How can a few loops grip a surface that mixes greasy side chains, exposed backbone and charges of both signs? Nonpolar groups need snug cover, while polar groups that give up water need new partners. That is the problem posed by this site on a nuclear transport factor 2 family protein from Actinomycetes, and the binder is a nanobody (VHH). None of these binders has been made or assayed; all structures and binding effects are computed.

Target sequence: MGDPMDYDGYIKTYNQGDDAATAQQYYTRDITITMPLGTLNGRDEVVGFLSRGHAGIPEELKPRMVLQSEEHILAELDIVLRAERGVPDHFLTPLVAGQEVTVRFFASYDLRSDRIAAFRLAWWPPAPPT

Starting nanobody: QVQLVESGGGLVQPGRSLRLSCAASGYTGSFLLMAWYRQAPGKQRELVASIFTSGRAYYADSVKGRFTISRDNGKNTVYLQMNSLKPEDTAVYYCNVRYLDYWGQGTQVTVSS

The predicted pose of the binder on its target:
């Protein structure tokens, strides 16, 4: 049993925008992410996804409620996107260049030692309306 | 493991139609957002159309009004109906889970007299 995972530190590091550094410090090599888009497996896939998603769309995580145990974290967050480019089919919400939007996230994390080994996430609203 | 398999490409004359299909396997749910991309020789791969599980669709300006994306969530299949084909539509067409790195092998579409 090691020190608990430092979720506040994770959020601060994530918000600095270096996805590779965040992954190196806070994710296991075999991390999995499950989300409405699909599943990511391994640190490289996660970093690739985050890096592509953040290019021209800076993201800030703002935790609203965090419950933590030794092996799990449950979090409700606001995610602020500050689009520098338009993405009309963005998976969270349509974006236009210059737009700032906030999306609600719910995340369930599995921890291994002081790292995230898996997380499952969903957002609200779950998909853009037709 | 997730696999995407495209079909329906071919050689057609300008003004004709083709219908592409993409079957996804190795995933127990529906992917939220599926897409078709294309890549012509010497060009960057470009988004053609995308579609959410809800049926909401997005189209690149170059194909809007001529192409229609659709999906069958029960079959994990996405389709691209390509009408009024032009020579500039000639490309390899790829099925993709939009925003993820799951790609098919591609299907060739050639529009030529």

Numbering runs sequentially along each chain, without an antibody scheme. Residues belong to the binder unless marked as the target's. Each variant is built on and compared with the reference, the best design so far, beginning with the starting nanobody.

## Variant 1

Does S30N+T53S+S54D reduce the binder's affinity for the target?

Prediction: No, affinity seems to increase. In CDR2, S53 hydrogen bonds to the backbone of target P129, where T53 has no steady partner. D54 rests against target P128, replacing a hydrogen bond, and L32 loses its backbone bond to target P36. These mixed exchanges single out no cause. All three mutations enter the reference.

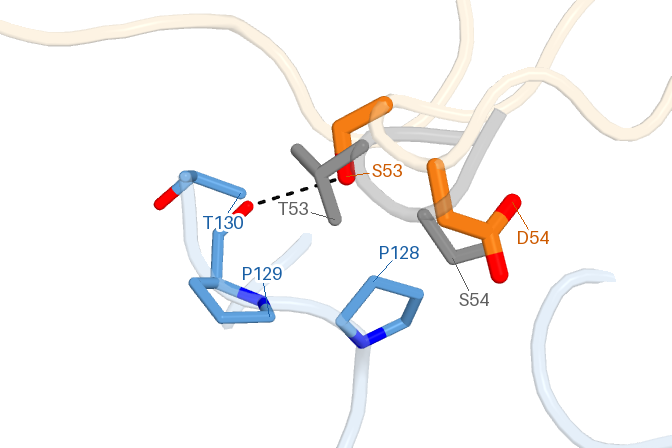
S54D and T53S beside target P128, P129 and T130, with old side chains gray, new ones orange and target residues blue. Throughout, dashed lines are the polar contacts of just the one model drawn; the description keeps to bonds found in a majority of the models.

## Variant 2

Is V97T+D101E a gain-of-affinity change?

Prediction: No, it reduces affinity sharply. In the reference, these CDR3 residues only graze target L37 and R52, respectively. The variant cannot be placed reliably on the target, so contacts do not explain the loss.

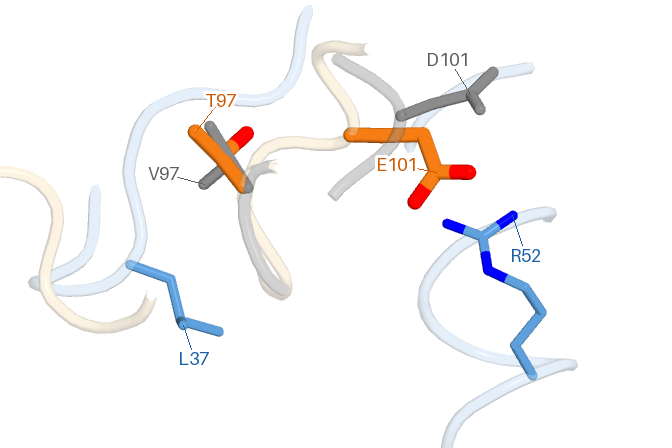
D101E and V97T overlaid on the reference pose, near target L37 and R52.

## Variant 3

Does Y27R+R98K make the binder stick better to the target?

Prediction: Yes, it improves binding. Y27 in CDR1 only brushes target G38, whereas R27 hydrogen bonds to target T39, lies against target N41 and forms a salt bridge with target E45. K98 preserves the salt bridge to target D89.

The pose shifts, and the backbones of T28 and N30 bond to target N41 and T39. Fastening CDR1 along this strand plausibly helps, though neither mutation is tested alone. Both are carried forward.

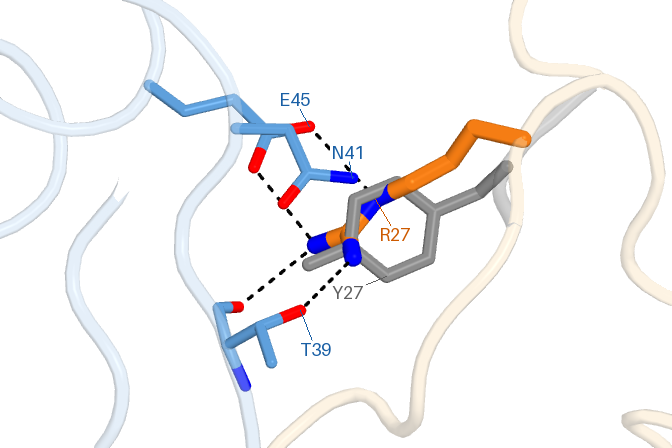
Y27R near target T39, N41 and E45, with the old binder overlaid on the new pose.

## Variant 4

Does R27Y+F52R+K98R reduce affinity?

Prediction: Yes, affinity seems to fall steeply. Tyrosine trades the polar network of R27 for contact with target G38, and the shifted pose loses the CDR1 backbone bonds. Arginine at 52 gives up phenylalanine's packing against target L37 and F91. R98 still pairs with target D89, so the damage may lie elsewhere.

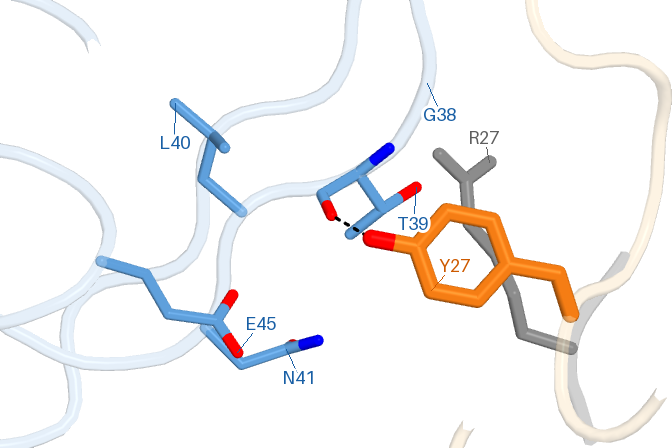
R27Y near target G38, T39, N41 and E45, with the old binder overlaid on the new pose.

## Variant 5

Is L32I+S53L a gain-of-affinity change?

Prediction: No, it greatly reduces affinity. I32 covers much the same hydrophobic patch as L32, exchanging target F91 for target L40. L53 touches target L37 but lacks serine's hydrogen bond to its backbone, and D101 loses its salt bridge to target R52. Nonpolar contact apparently fails to repay these polar losses.

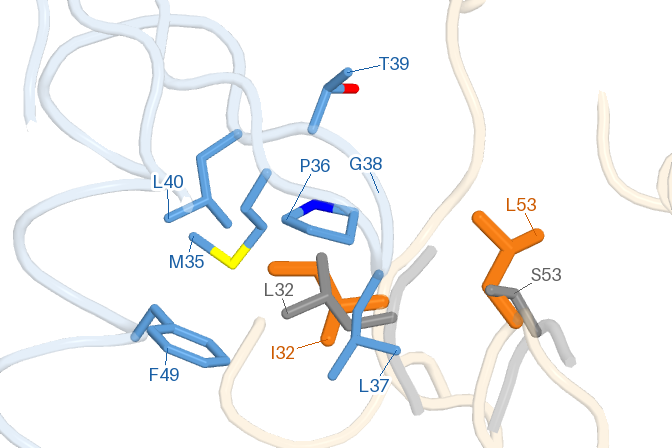
L32I and S53L among target M35, L37, L40 and F49.

## Variant 6

Does R27E+L33E+F52W make the binder stick better?

Prediction: No, it makes binding much worse. No dependable pose emerges. Charge repulsion is a possible reason, since in the reference R27 pairs with target E45 and L33 lies near target D89. Tryptophan also adds bulk where F52 meets target L37 and F91.

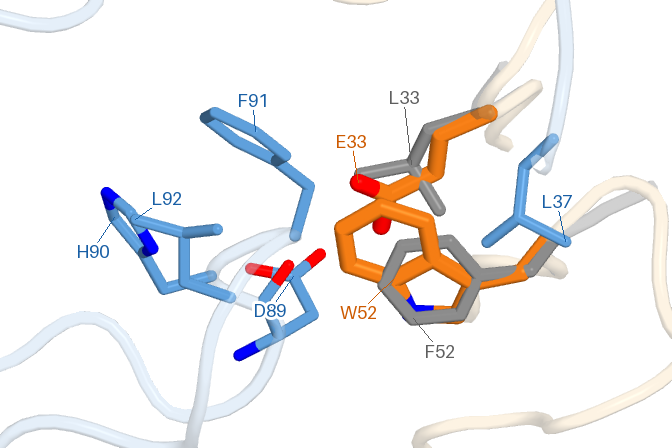
F52W and L33E overlaid on the reference pose, near target L37, D89 and F91.

## Variant 7

Does L32S+D101E reduce affinity?

Prediction: Yes, affinity seems to drop sharply. The variant's pose is uncertain, so any explanation rests on the reference. Small, polar serine probably cannot replace leucine against target M35, L37, F49 and F91. Glutamate keeps the charge that pairs D101 with target R52, but changes its reach.

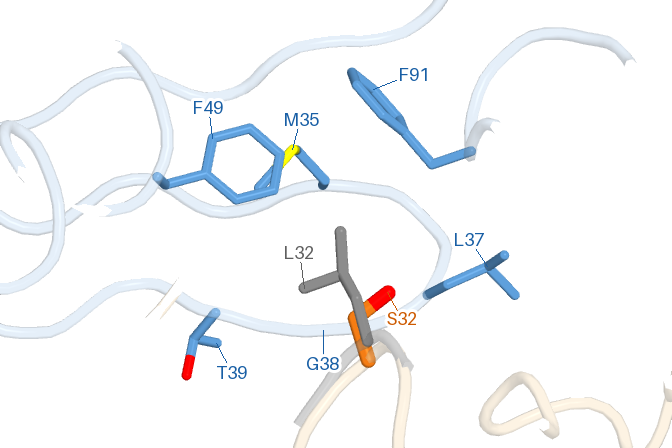
L32S overlaid on the reference pose, among target M35, L37, F49 and F91.

## Variant 8

Is L32F+D54N+Y58E a gain-of-affinity combination?

Prediction: No, it reduces affinity severely. F32 reaches additional target residues, and N54 adds bonds to the backbone of target P36 and L37. However, the pose shifts and R27 lets go of target T39 and N41. E58 loses tyrosine's packing against target P88 and D89. Local gains can accompany a worse overall fit.

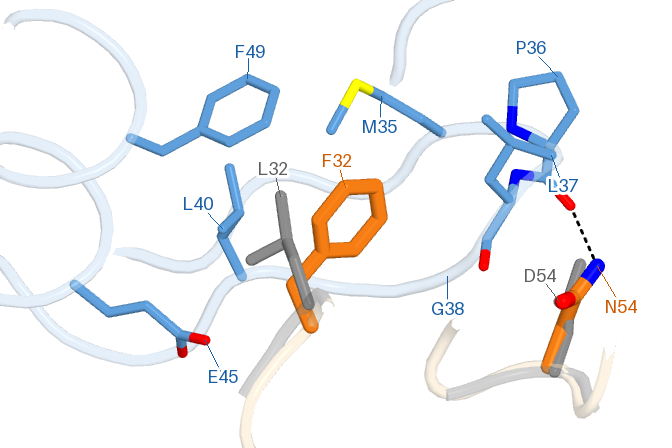
L32F and D54N near target P36, L37, E45 and F49, with the old binder overlaid on the new pose.

## Variant 9

Does F52N+D101Y make the binder stick better?

Prediction: No, binding stays roughly where it is. N52 replaces packing against target L37 and F91 with a hydrogen bond to the latter's backbone. Y101 still lies against target R52, with a hydrogen bond in place of the salt bridge. The exchanges may offset each other, and the reference is retained.

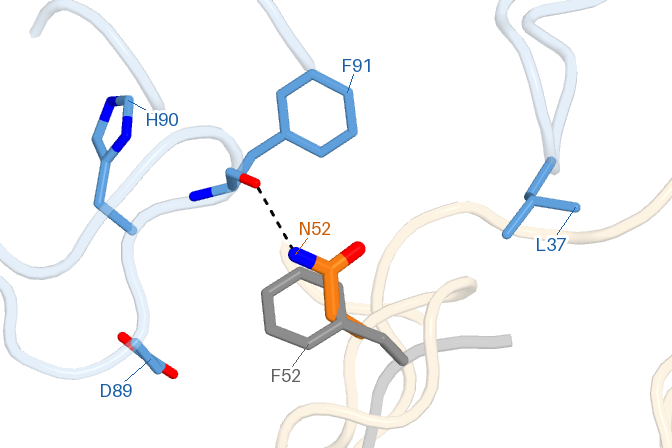
F52N beside target L37, D89, H90 and F91.

## Variant 10

Does N30I+L33G reduce affinity?

Prediction: No, affinity seems to increase. I30 keeps the bond to target T39, which uses only backbone atoms. L33 scarcely reaches target D89, and G33 has no steady contact. The gains appear nearby: F52 now meets target D89 and H90, and R56 bonds to the backbone of target F91. Removing leucine's bulk may let CDR2 settle against this loop. Both mutations join the reference.

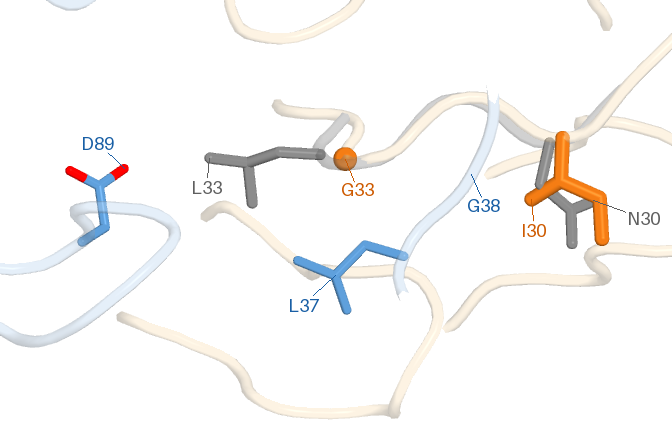
N30I and L33G with target L37, G38 and D89.

## Variant 11

Is L32I+F52W+S53D a gain-of-affinity combination?

Prediction: No, it greatly reduces affinity. I32 loses contact with target T39, and D53 loses serine's bond to the backbone of target L37. W52 gains a bond to the backbone of target D89, but Y99 loses its own to target F91. Both variants that combine L32I with a replacement of S53 fare badly, leaving those effects entangled.

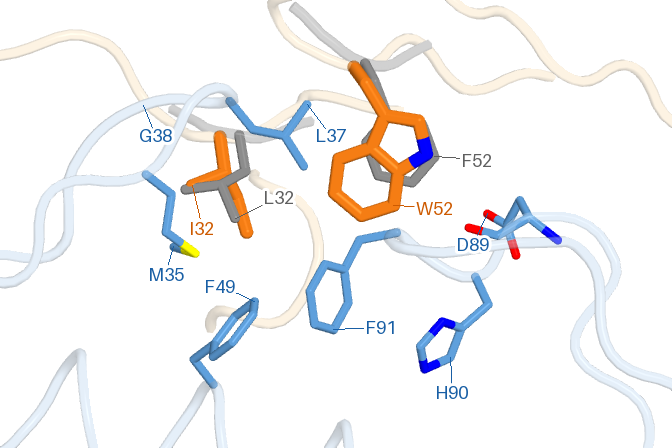
L32I and F52W among target L37, F49, D89 and F91.

## Variant 12

Does S50I+S53G+Y99Q make the binder stick better?

Prediction: No, it makes binding far worse. Y99 spans the target's helix, at F49, R52 and G53, and its loop, at F91. Q99 finds other hydrogen bonds, including ones to target T39 and E45, but abandons that span. I50 lacks the hydroxyl that bonds to target D89, while G53 still bonds to target L37 through its backbone. A looser hold on the target's D89 to F91 loop may be responsible.

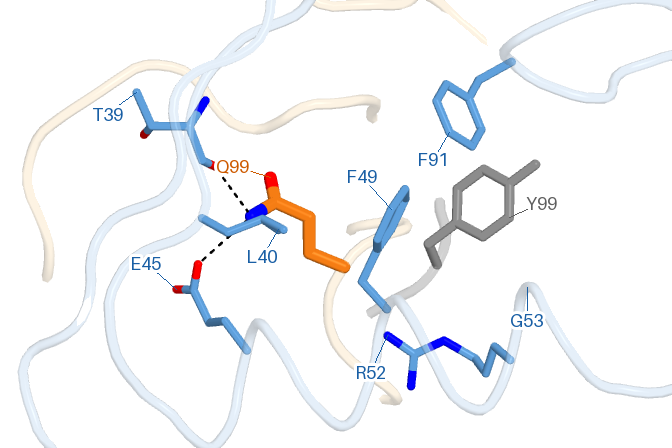
Y99Q among target T39, E45, F49, R52 and F91.

## Variant 13

Does R27Y+K98R reduce affinity?

Prediction: Yes, affinity seems to decrease greatly. Y27 hydrogen bonds to target E45 but supplies no positive charge and loses the bonds to target T39. The backbone bonds of T28 and I30 also disappear, while R98 keeps the salt bridge to target D89. This reversal of variant 3 supports R27 and K98 as a pair.

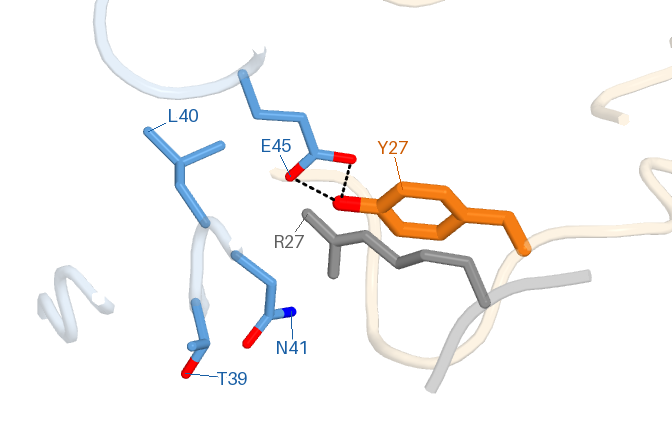
R27Y beside target T39, L40, N41 and E45.

## Variant 14

Is Y58F+K98M+Y99R a gain-of-affinity combination?

Prediction: No, it reduces affinity sharply. F58 preserves the ring contact with target P88 and D89. Neutral M98 cannot form lysine's salt bridge to target D89, and R99 keeps only the contacts with target F49 and G53, losing tyrosine's hydrogen bonds. The CDR3 mutations are therefore the likelier causes.

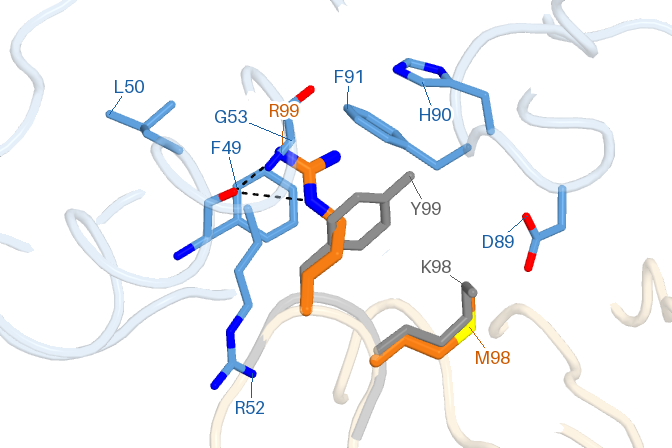
Y99R and K98M near target F49, G53, D89 and F91.

## Variant 15

Does R27Y+F52R make the binder stick better?

Prediction: No, it makes binding much worse. Y27 hydrogen bonds to target T39, N41 and E45, but the salt bridge is gone. Arginine at 52 touches target L37 and bonds to the backbone of target F91, while R56 loses its bond there and phenylalanine's packing on that loop disappears. Keeping K98 is not enough to rescue these mutations.

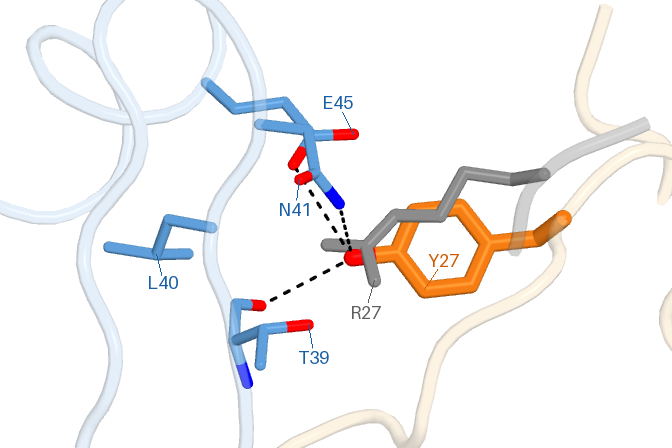
R27Y with target T39, L40, N41 and E45.

## Variant 16

Does R27N+L32F+S50I reduce affinity?

Prediction: Yes, affinity seems to fall steeply. Short, neutral N27 keeps none of arginine's contacts. I50 loses the hydrogen bond to target D89, and F52 leaves target D89 and H90, as in the other S50I variant. F32 reaches target L40 and F91, apparently too little compensation.

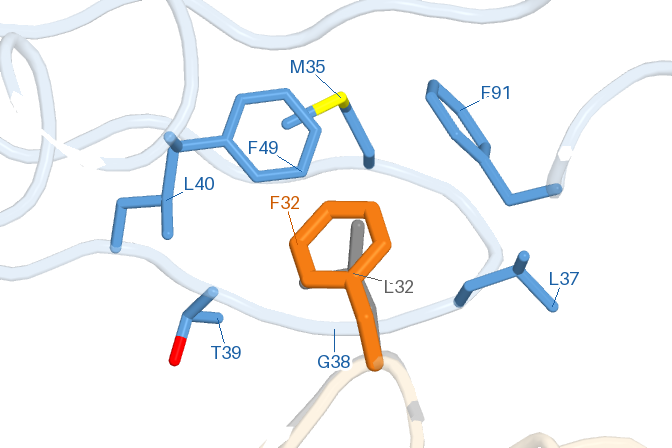
L32F among target M35, L37, L40, F49 and F91.

## Variant 17

Is D54Y+L100N a gain-of-affinity change?

Prediction: No, it reduces affinity severely. L100 lies against target L40, E45 and F49. N100 bonds to the backbone of target E45 but leaves both hydrophobic partners. Y54 keeps contact with target L37 and adds target A127 and F91, so the loss of leucine's nonpolar cover is the more plausible cause.

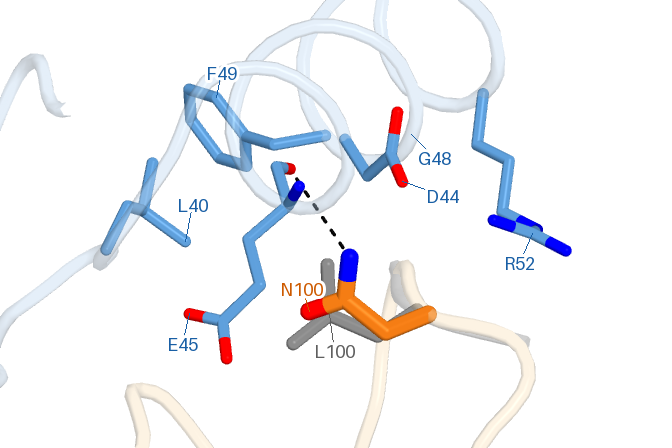
L100N beside target L40, E45 and F49.

## Variant 18

Does G29T+L32T+D101W make the binder stick better?

Prediction: No, it makes binding far worse. T29 gains a hydrogen bond to target N41 as T28 loses one. The smaller T32 no longer reaches target T39 or F49, and W101 touches target R52 without pairing with its charge. Since variant 9 tolerates losing that salt bridge, poorer packing at 32 may matter more.

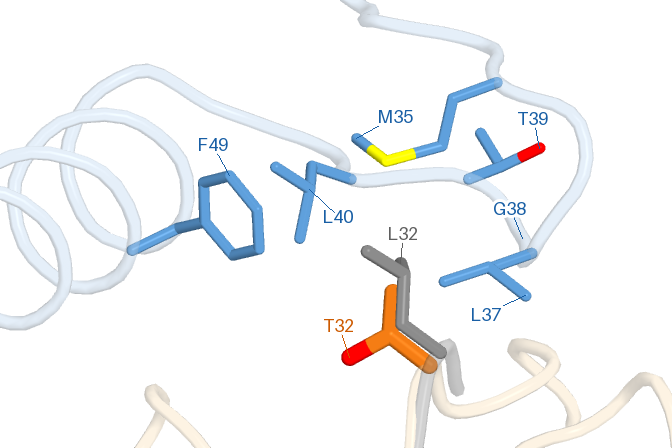
L32T among target M35, L37, T39 and F49.

## What this target wants

The best design is variant 10, which is predicted to bind far better than the starting nanobody. It carries Y27R+S30I+L33G+T53S+S54D+R98K, and its interface is modelled with confidence.

Final sequence: QVQLVESGGGLVQPGRSLRLSCAASGRTGIFLGMAWYRQAPGKQRELVASIFSDGRAYYADSVKGRFTISRDNGKNTVYLQMNSLKPEDTAVYYCNVKYLDYWGQGTQVTVSS

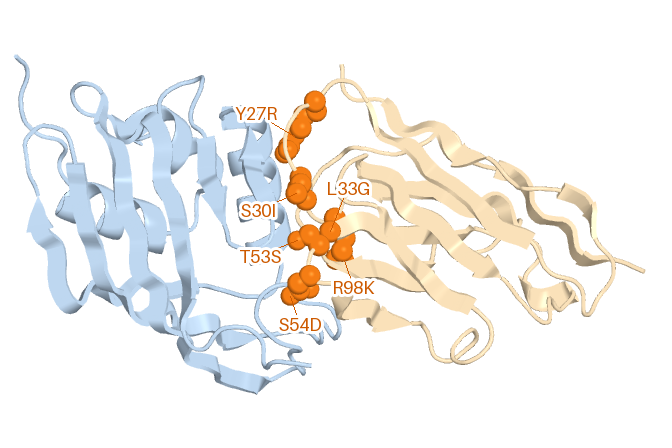
The whole final complex, with the target pale blue, the binder pale orange and side chains that differ from the start as orange spheres.

In CDR1, the predictions favor a long, positive arginine at 27 to reach target T39 and E45, with the backbones of 28 and 30 bonded along the target strand. They favor leucine at 32, against target M35, L37 and F49, and glycine at 33 together with isoleucine at 30.

In CDR2, they favor small hydrogen-bonding serines at 50 and 53, facing target D89 and the backbone of target L37. Aromatic rings at 52 and 58 cover the target loop from P88 to F91, and R56 bonds to its backbone.

In CDR3, they favor lysine at 98 for target D89, tyrosine at 99 to span target F49 and F91, and leucine at 100 against target L40 and F49. D101 pairs with target R52, although F52N+D101Y is tolerated, and Y102 bonds to target E45.

The predictions argue against removing the positive charge at 27 or 98, reshaping 32, enlarging 50 or 53, placing arginine or tryptophan at 52, and replacing Y99 or L100 with nonaromatic polar residues. Every variant combines mutations, so these preferences for individual positions remain inferences.